# Shaping a minibinder against SorB

The binder covers a patch of loops and helices on SorB, the cytochrome subunit of a sulfite dehydrogenase from Pseudomonadota. The loops are rich in glycine and proline, which leaves much of their backbone exposed, while the helices contribute leucines, a glutamine and a glutamate. The binder, a 94-residue miniprotein, meets this surface mainly with its four strands.

Target sequence: MIHSLSRLGAFTAVTFALAAPAAFAQSNDEMLELGREVFLERAEPACGLCHTLADAETDGGIGPILDELQPSTDQVRLAVTLGVGPMQPYTDLSEEEIEALAFYVATVTGGTVSEEEEDAEAAE

Starting binder sequence: SKEELKRLEREAKEVVLKAFKKKFPGLKPKIIVAPSTNNIMVDVVWYDKKGEEQNIMFALSRKGRIVAAAVNDDKLIKLLEDIIEAVIEVLKRQ

All structures and outcomes described here are computed, and none has been measured in the laboratory. Each trial makes one or more swaps in the running best, which is initially the starting binder, and is judged against it.

## Trial 1: D43->N

The swap D43->N is predicted to impair binding. On the binder's second strand, D43 forms a hydrogen bond to the backbone of target G85, whereas the asparagine variant cannot be placed reliably on the target. Asparagine is similar in size but neutral, with an acceptor oxygen replaced by a donor group, so the carboxylate may be the better partner for this backbone. D43 stays.

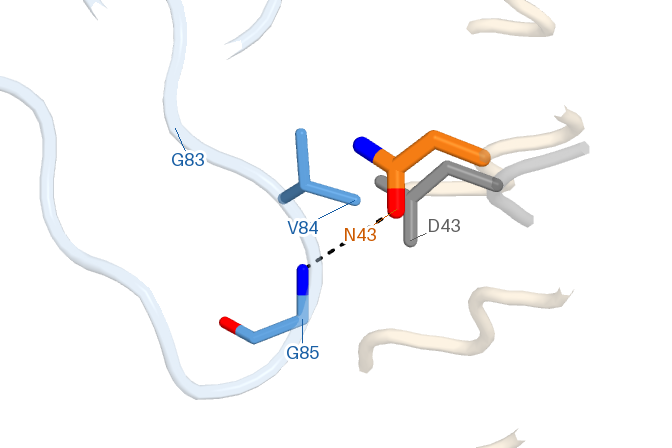
The D43->N swap, with the old side chain in gray, the new one in orange and target G83, V84 and G85 in blue. In every panel, a dashed line is a polar contact in that particular model; some don't hold up in repeat predictions, and the text doesn't count them.

## Trial 2: N38->K

With N38->K, predicted binding is essentially unchanged. This binder loop residue rests against target Q70 as either asparagine or lysine, which suggests that extra length and a positive charge are tolerated but add little. The running best keeps N38.

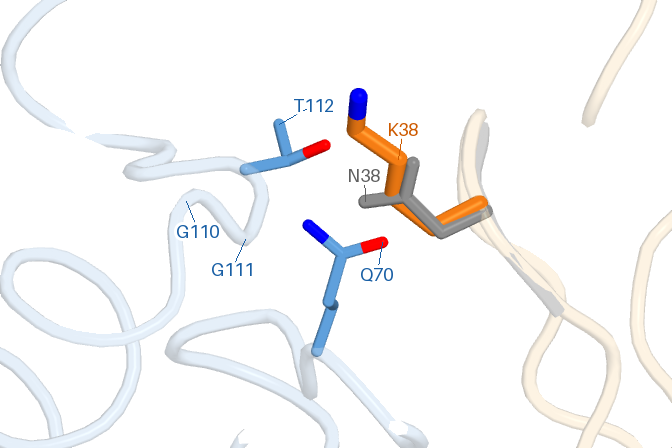
The N38->K swap beside target Q70, G110, G111 and T112.

## Trial 3: N55->H and M57->L

Together, N55->H and M57->L are predicted to impair binding severely. Both original residues lie on the third strand and touch target G85, and without them no dependable binding arrangement emerges. A histidine ring or a shorter, branched leucine might fit this loop poorly, but their effects cannot be separated. Neither swap is kept.

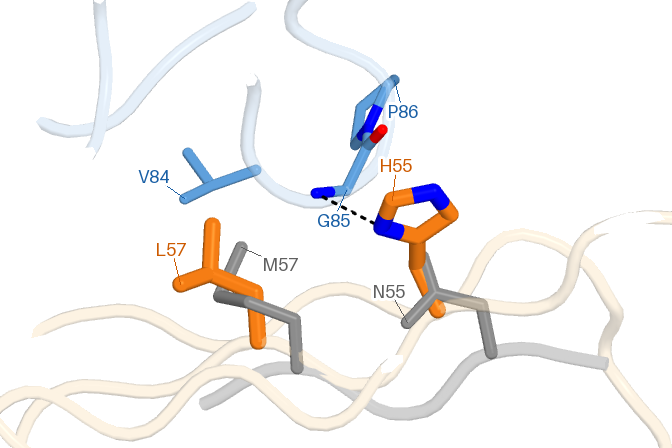
The N55->H and M57->L swaps near target V84, G85 and P86.

## Trial 4: A70->W

The swap A70->W is predicted to improve binding. Alanine on the fourth strand reaches only target P86, while tryptophan covers G85 as well. Aromatic rings often stack well against proline and the exposed backbone of glycine, which plausibly explains the gain. This variant becomes the running best.

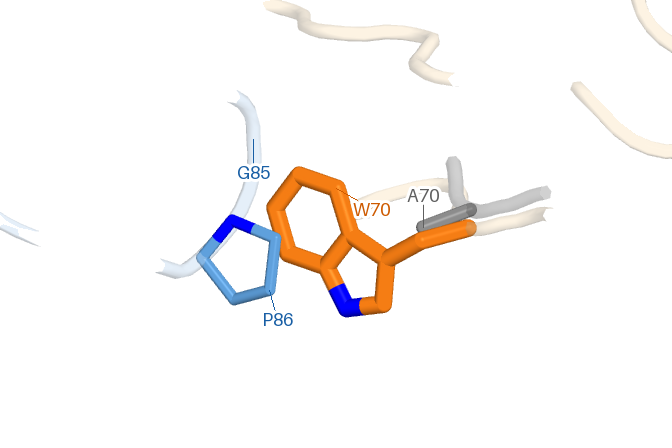
The A70->W swap beside target G85 and P86.

## Trial 5: N55->S and A68->V

Combining N55->S with A68->V is predicted to impair binding. Binder N55 now only grazes target G85, and serine makes no lasting contact at all. On the fourth strand, position 68 meets target P64 as either alanine or valine. These small differences do not clearly explain the loss or show which swap causes it. Both are dropped.

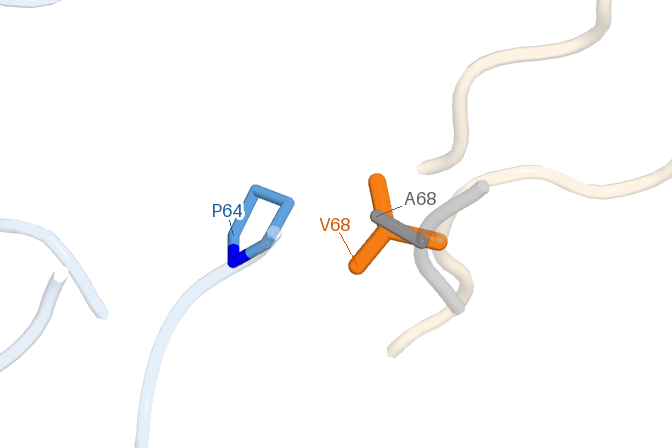
The A68->V swap next to target P64.

## Trial 6: P35->S and W70->M

The pair P35->S and W70->M is predicted to impair binding greatly. Beforehand, P35 on the first strand brushes target Q75, and binder W70 covers target G85 and P86. Afterward, the binder's placement is uncertain. Losing the flat ring is a plausible cause, although removing proline could also loosen the binder's backbone. P35 and W70 remain.

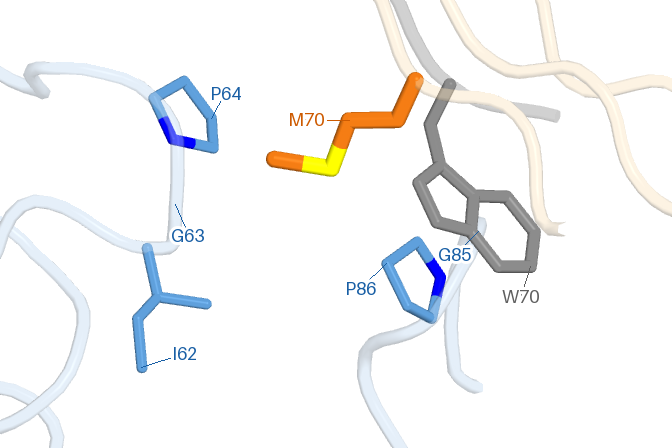
The W70->M swap with target I62, G63, P64, G85 and P86.

## Trial 7: N39->L

The swap N39->L is predicted to impair binding sharply. From the second strand, N39 forms hydrogen bonds to the backbone of target L69 and Q70 and to target Q75, while also leaning against L69. Leucine is about the same size, but its side chain cannot form hydrogen bonds, which may be why the variant finds no convincing fit. The running best stands.

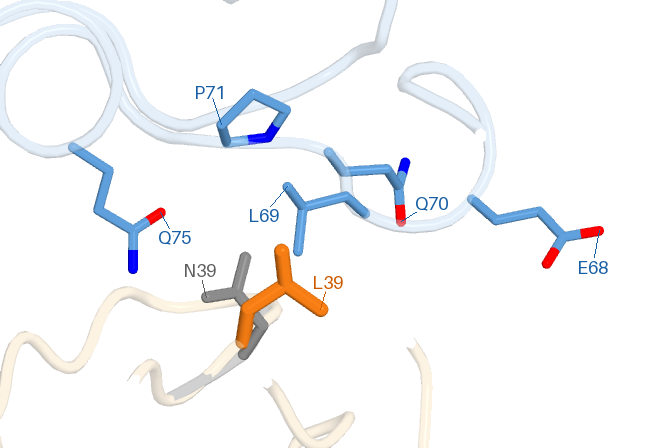
The N39->L variant laid onto the earlier design's pose, near target L69, Q70 and Q75.

## Trial 8: N39->G

N39->G is predicted to impair binding by a wide margin. Glycine removes the side chain that links the binder to target L69, Q70 and Q75, and the complex can no longer be modelled with confidence. The missing amide is the likely cause, perhaps compounded by a more flexible strand. The swap is discarded.

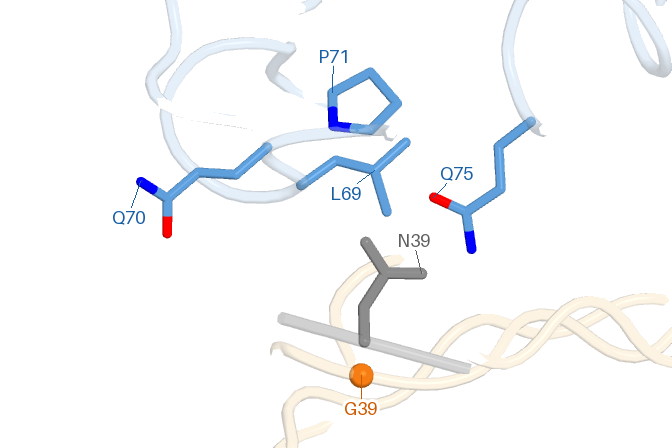
The N39->G variant overlaid on the earlier design's pose, with target L69, Q70, P71 and Q75.

## Trial 9: M41->H

The swap M41->H is predicted to impair binding severely. Methionine on the second strand lies against target Q75, while the histidine variant has no well-defined position on the target. A rigid, polar ring may be a poor substitute for a nonpolar chain in this space. The running best retains M41.

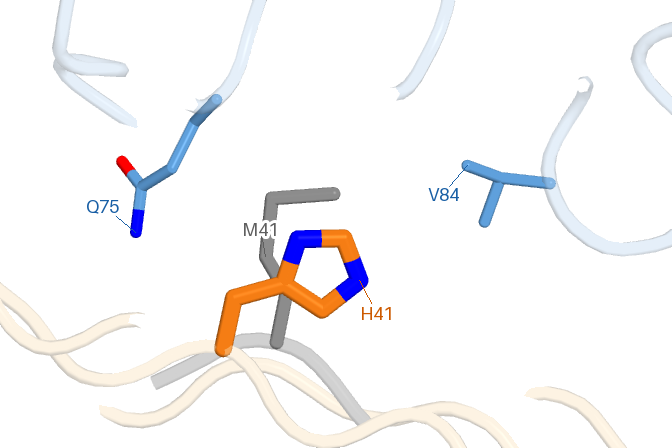
The M41->H swap near target Q75 and V84.

## Trial 10: M57->R

Making the swap M57->R is predicted to impair binding greatly. Methionine sits against target V84 and G85, and arginine leaves the docking unresolved. Valine and glycine offer no countercharge, so burying a positive group against them is probably costly. Arginine is not carried forward.

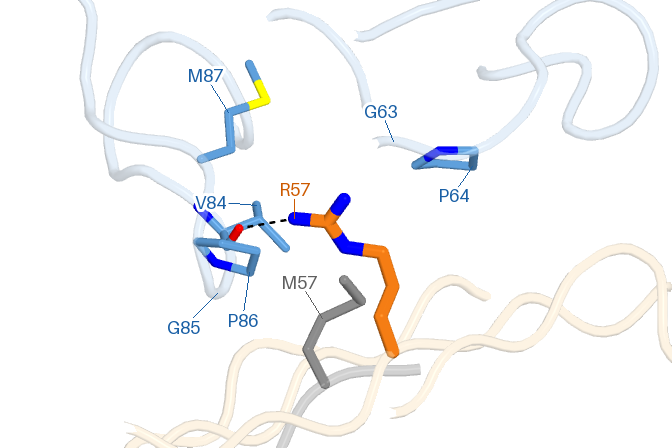
The M57->R swap among target G63, P64, V84, G85, P86 and M87.

## Trial 11: N39->F

N39->F is predicted to impair binding heavily. Phenylalanine cannot reproduce the hydrogen bonds from asparagine to target L69, Q70 and Q75, and no reliable complex results. Its ring may also crowd the target backbone. N39 stays in place.

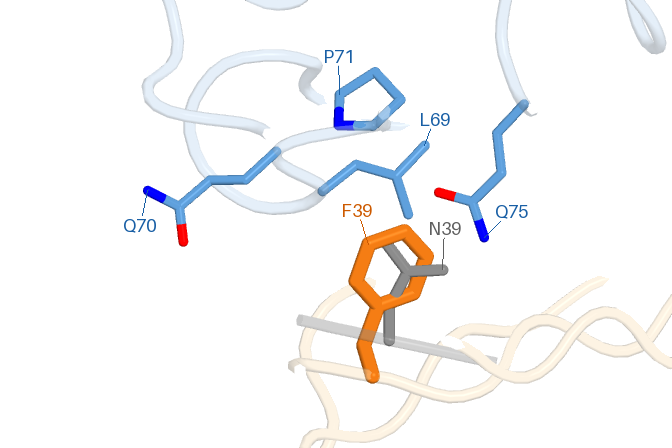
The N39->F swap beside target L69, Q70, P71 and Q75.

## Trial 12: N39->Q

The swap N39->Q is predicted to impair binding severely. Glutamine retains the amide that asparagine presents to target L69, Q70 and Q75, yet this variant also lacks a trustworthy placement. Its extra methylene probably carries the amide out of register. Taken with the leucine, glycine and phenylalanine results, this suggests that the site needs both the chemistry and the reach of asparagine, which is kept.

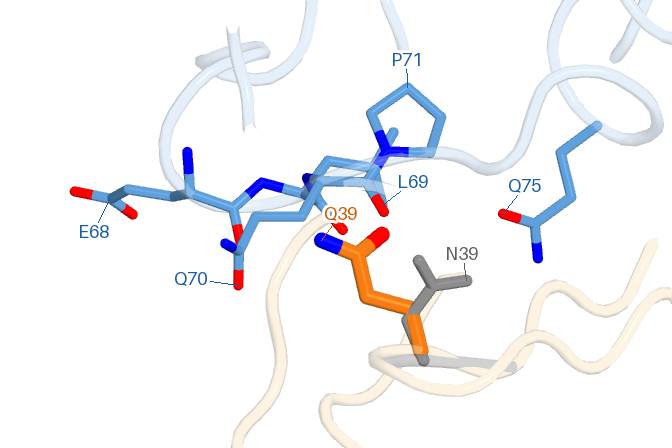
The N39->Q variant superimposed on the earlier design's pose, near target L69, Q70 and Q75.

## Trial 13: M57->F

The swap M57->F is predicted to improve binding greatly. Phenylalanine meets the same target residues as methionine, V84 and G85, and neighboring binder M41 now reaches target V84 too. A flat, uncharged ring probably covers this loop more snugly than flexible methionine, without the burial cost of arginine. The running best now carries F57 alongside W70.

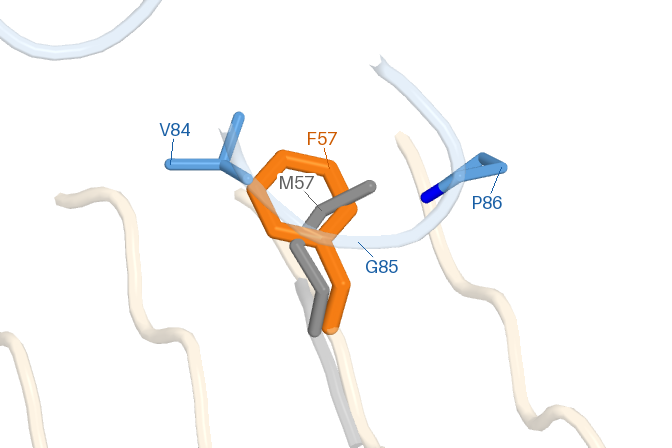
The M57->F swap against target V84, G85 and P86.

## Trial 14: I32->E

I32->E is predicted to impair binding sharply. Isoleucine on the first strand nestles against L78 in a target helix, whereas glutamate holds no consistent contact. Elsewhere, binder N38 loses a hydrogen bond to the backbone of target Q70, and binder M41 loses touch with target V84. A charge facing the leucine may therefore unsettle the wider interface. I32 is retained.

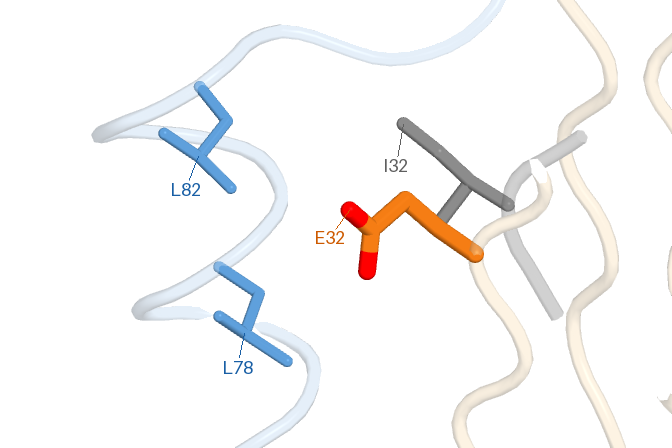
The I32->E swap near target L78 and L82.

## Trial 15: T37->P and M41->L

Together, T37->P and M41->L are predicted to improve binding. In the binder loop, proline trades threonine's hydrogen bond to target T112 for a packing contact with the same residue. Leucine at binder position 41 stays against target Q75 but exchanges target V84 for L69. Proline may stiffen the loop, and leucine may suit a nonpolar neighbor better than histidine does, but neither swap can be credited alone. Both enter the running best.

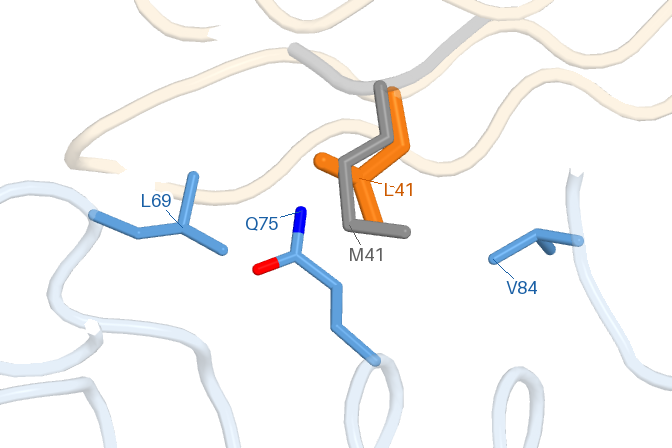
The M41->L swap with target L69, Q75 and V84.

## Trial 16: A68->Y

The swap A68->Y is predicted to improve binding. Where alanine touches only target P64, tyrosine lies along G63 and P64 and forms a hydrogen bond to the backbone of target I62. Binder V67 also gains contact with target E68. The ring and hydroxyl seem to suit this stretch of loop, offering reach and a polar tip that alanine and valine lack. The swap is kept.

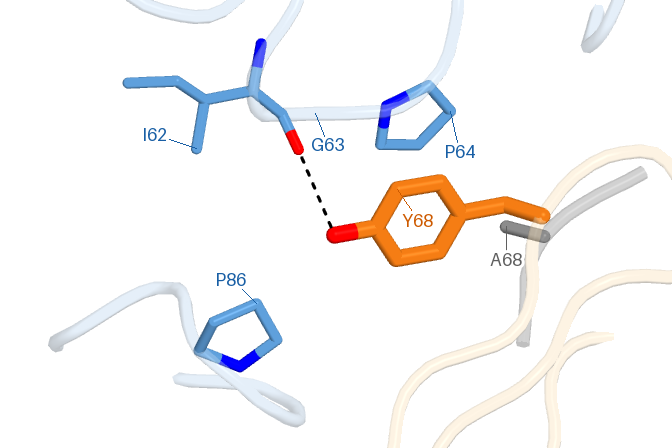
The A68->Y swap beside target I62, G63, P64 and P86.

## The resulting design

The best design overall comes from trial 16 and carries T37->P, M41->L, M57->F, A68->Y and A70->W. Relative to the start, these swaps are predicted to improve binding greatly, and the interface is modelled with confidence.

Final binder sequence: SKEELKRLEREAKEVVLKAFKKKFPGLKPKIIVAPSPNNILVDVVWYDKKGEEQNIFFALSRKGRIVYAWVNDDKLIKLLEDIIEAVIEVLKRQ

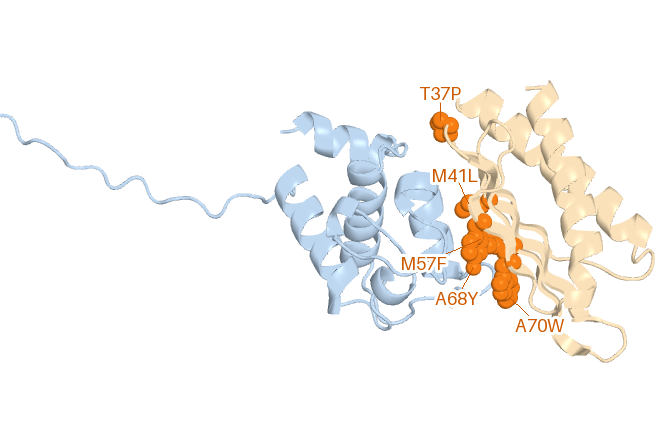
The whole final complex, with the target in pale blue, the binder in pale orange and the side chains that differ from the start as orange spheres.

## What this target wants from a binder

The predictions favor aromatic side chains over the target's glycine- and proline-containing loops. Binder F57 covers target V84 and G85, binder W70 covers target G85 and P86, and binder Y68 covers target G63 and P64 while bonding to the adjacent backbone.

They also favor precisely placed polar groups: asparagine at binder position 39 for target Q75 and the backbone of L69 and Q70, and aspartate at position 43 for the backbone of target G85. Nonpolar chains suit binder position 32, facing target L78, and position 41, where leucine is favored in combination with proline at 37.

The predictions argue against replacing binder N39 or D43, even with close relatives, and against glutamate at 32, histidine at 41 or arginine at 57. Swaps at binder positions 35 and 55 appear only in unfavorable pairs, so their individual effects remain unknown.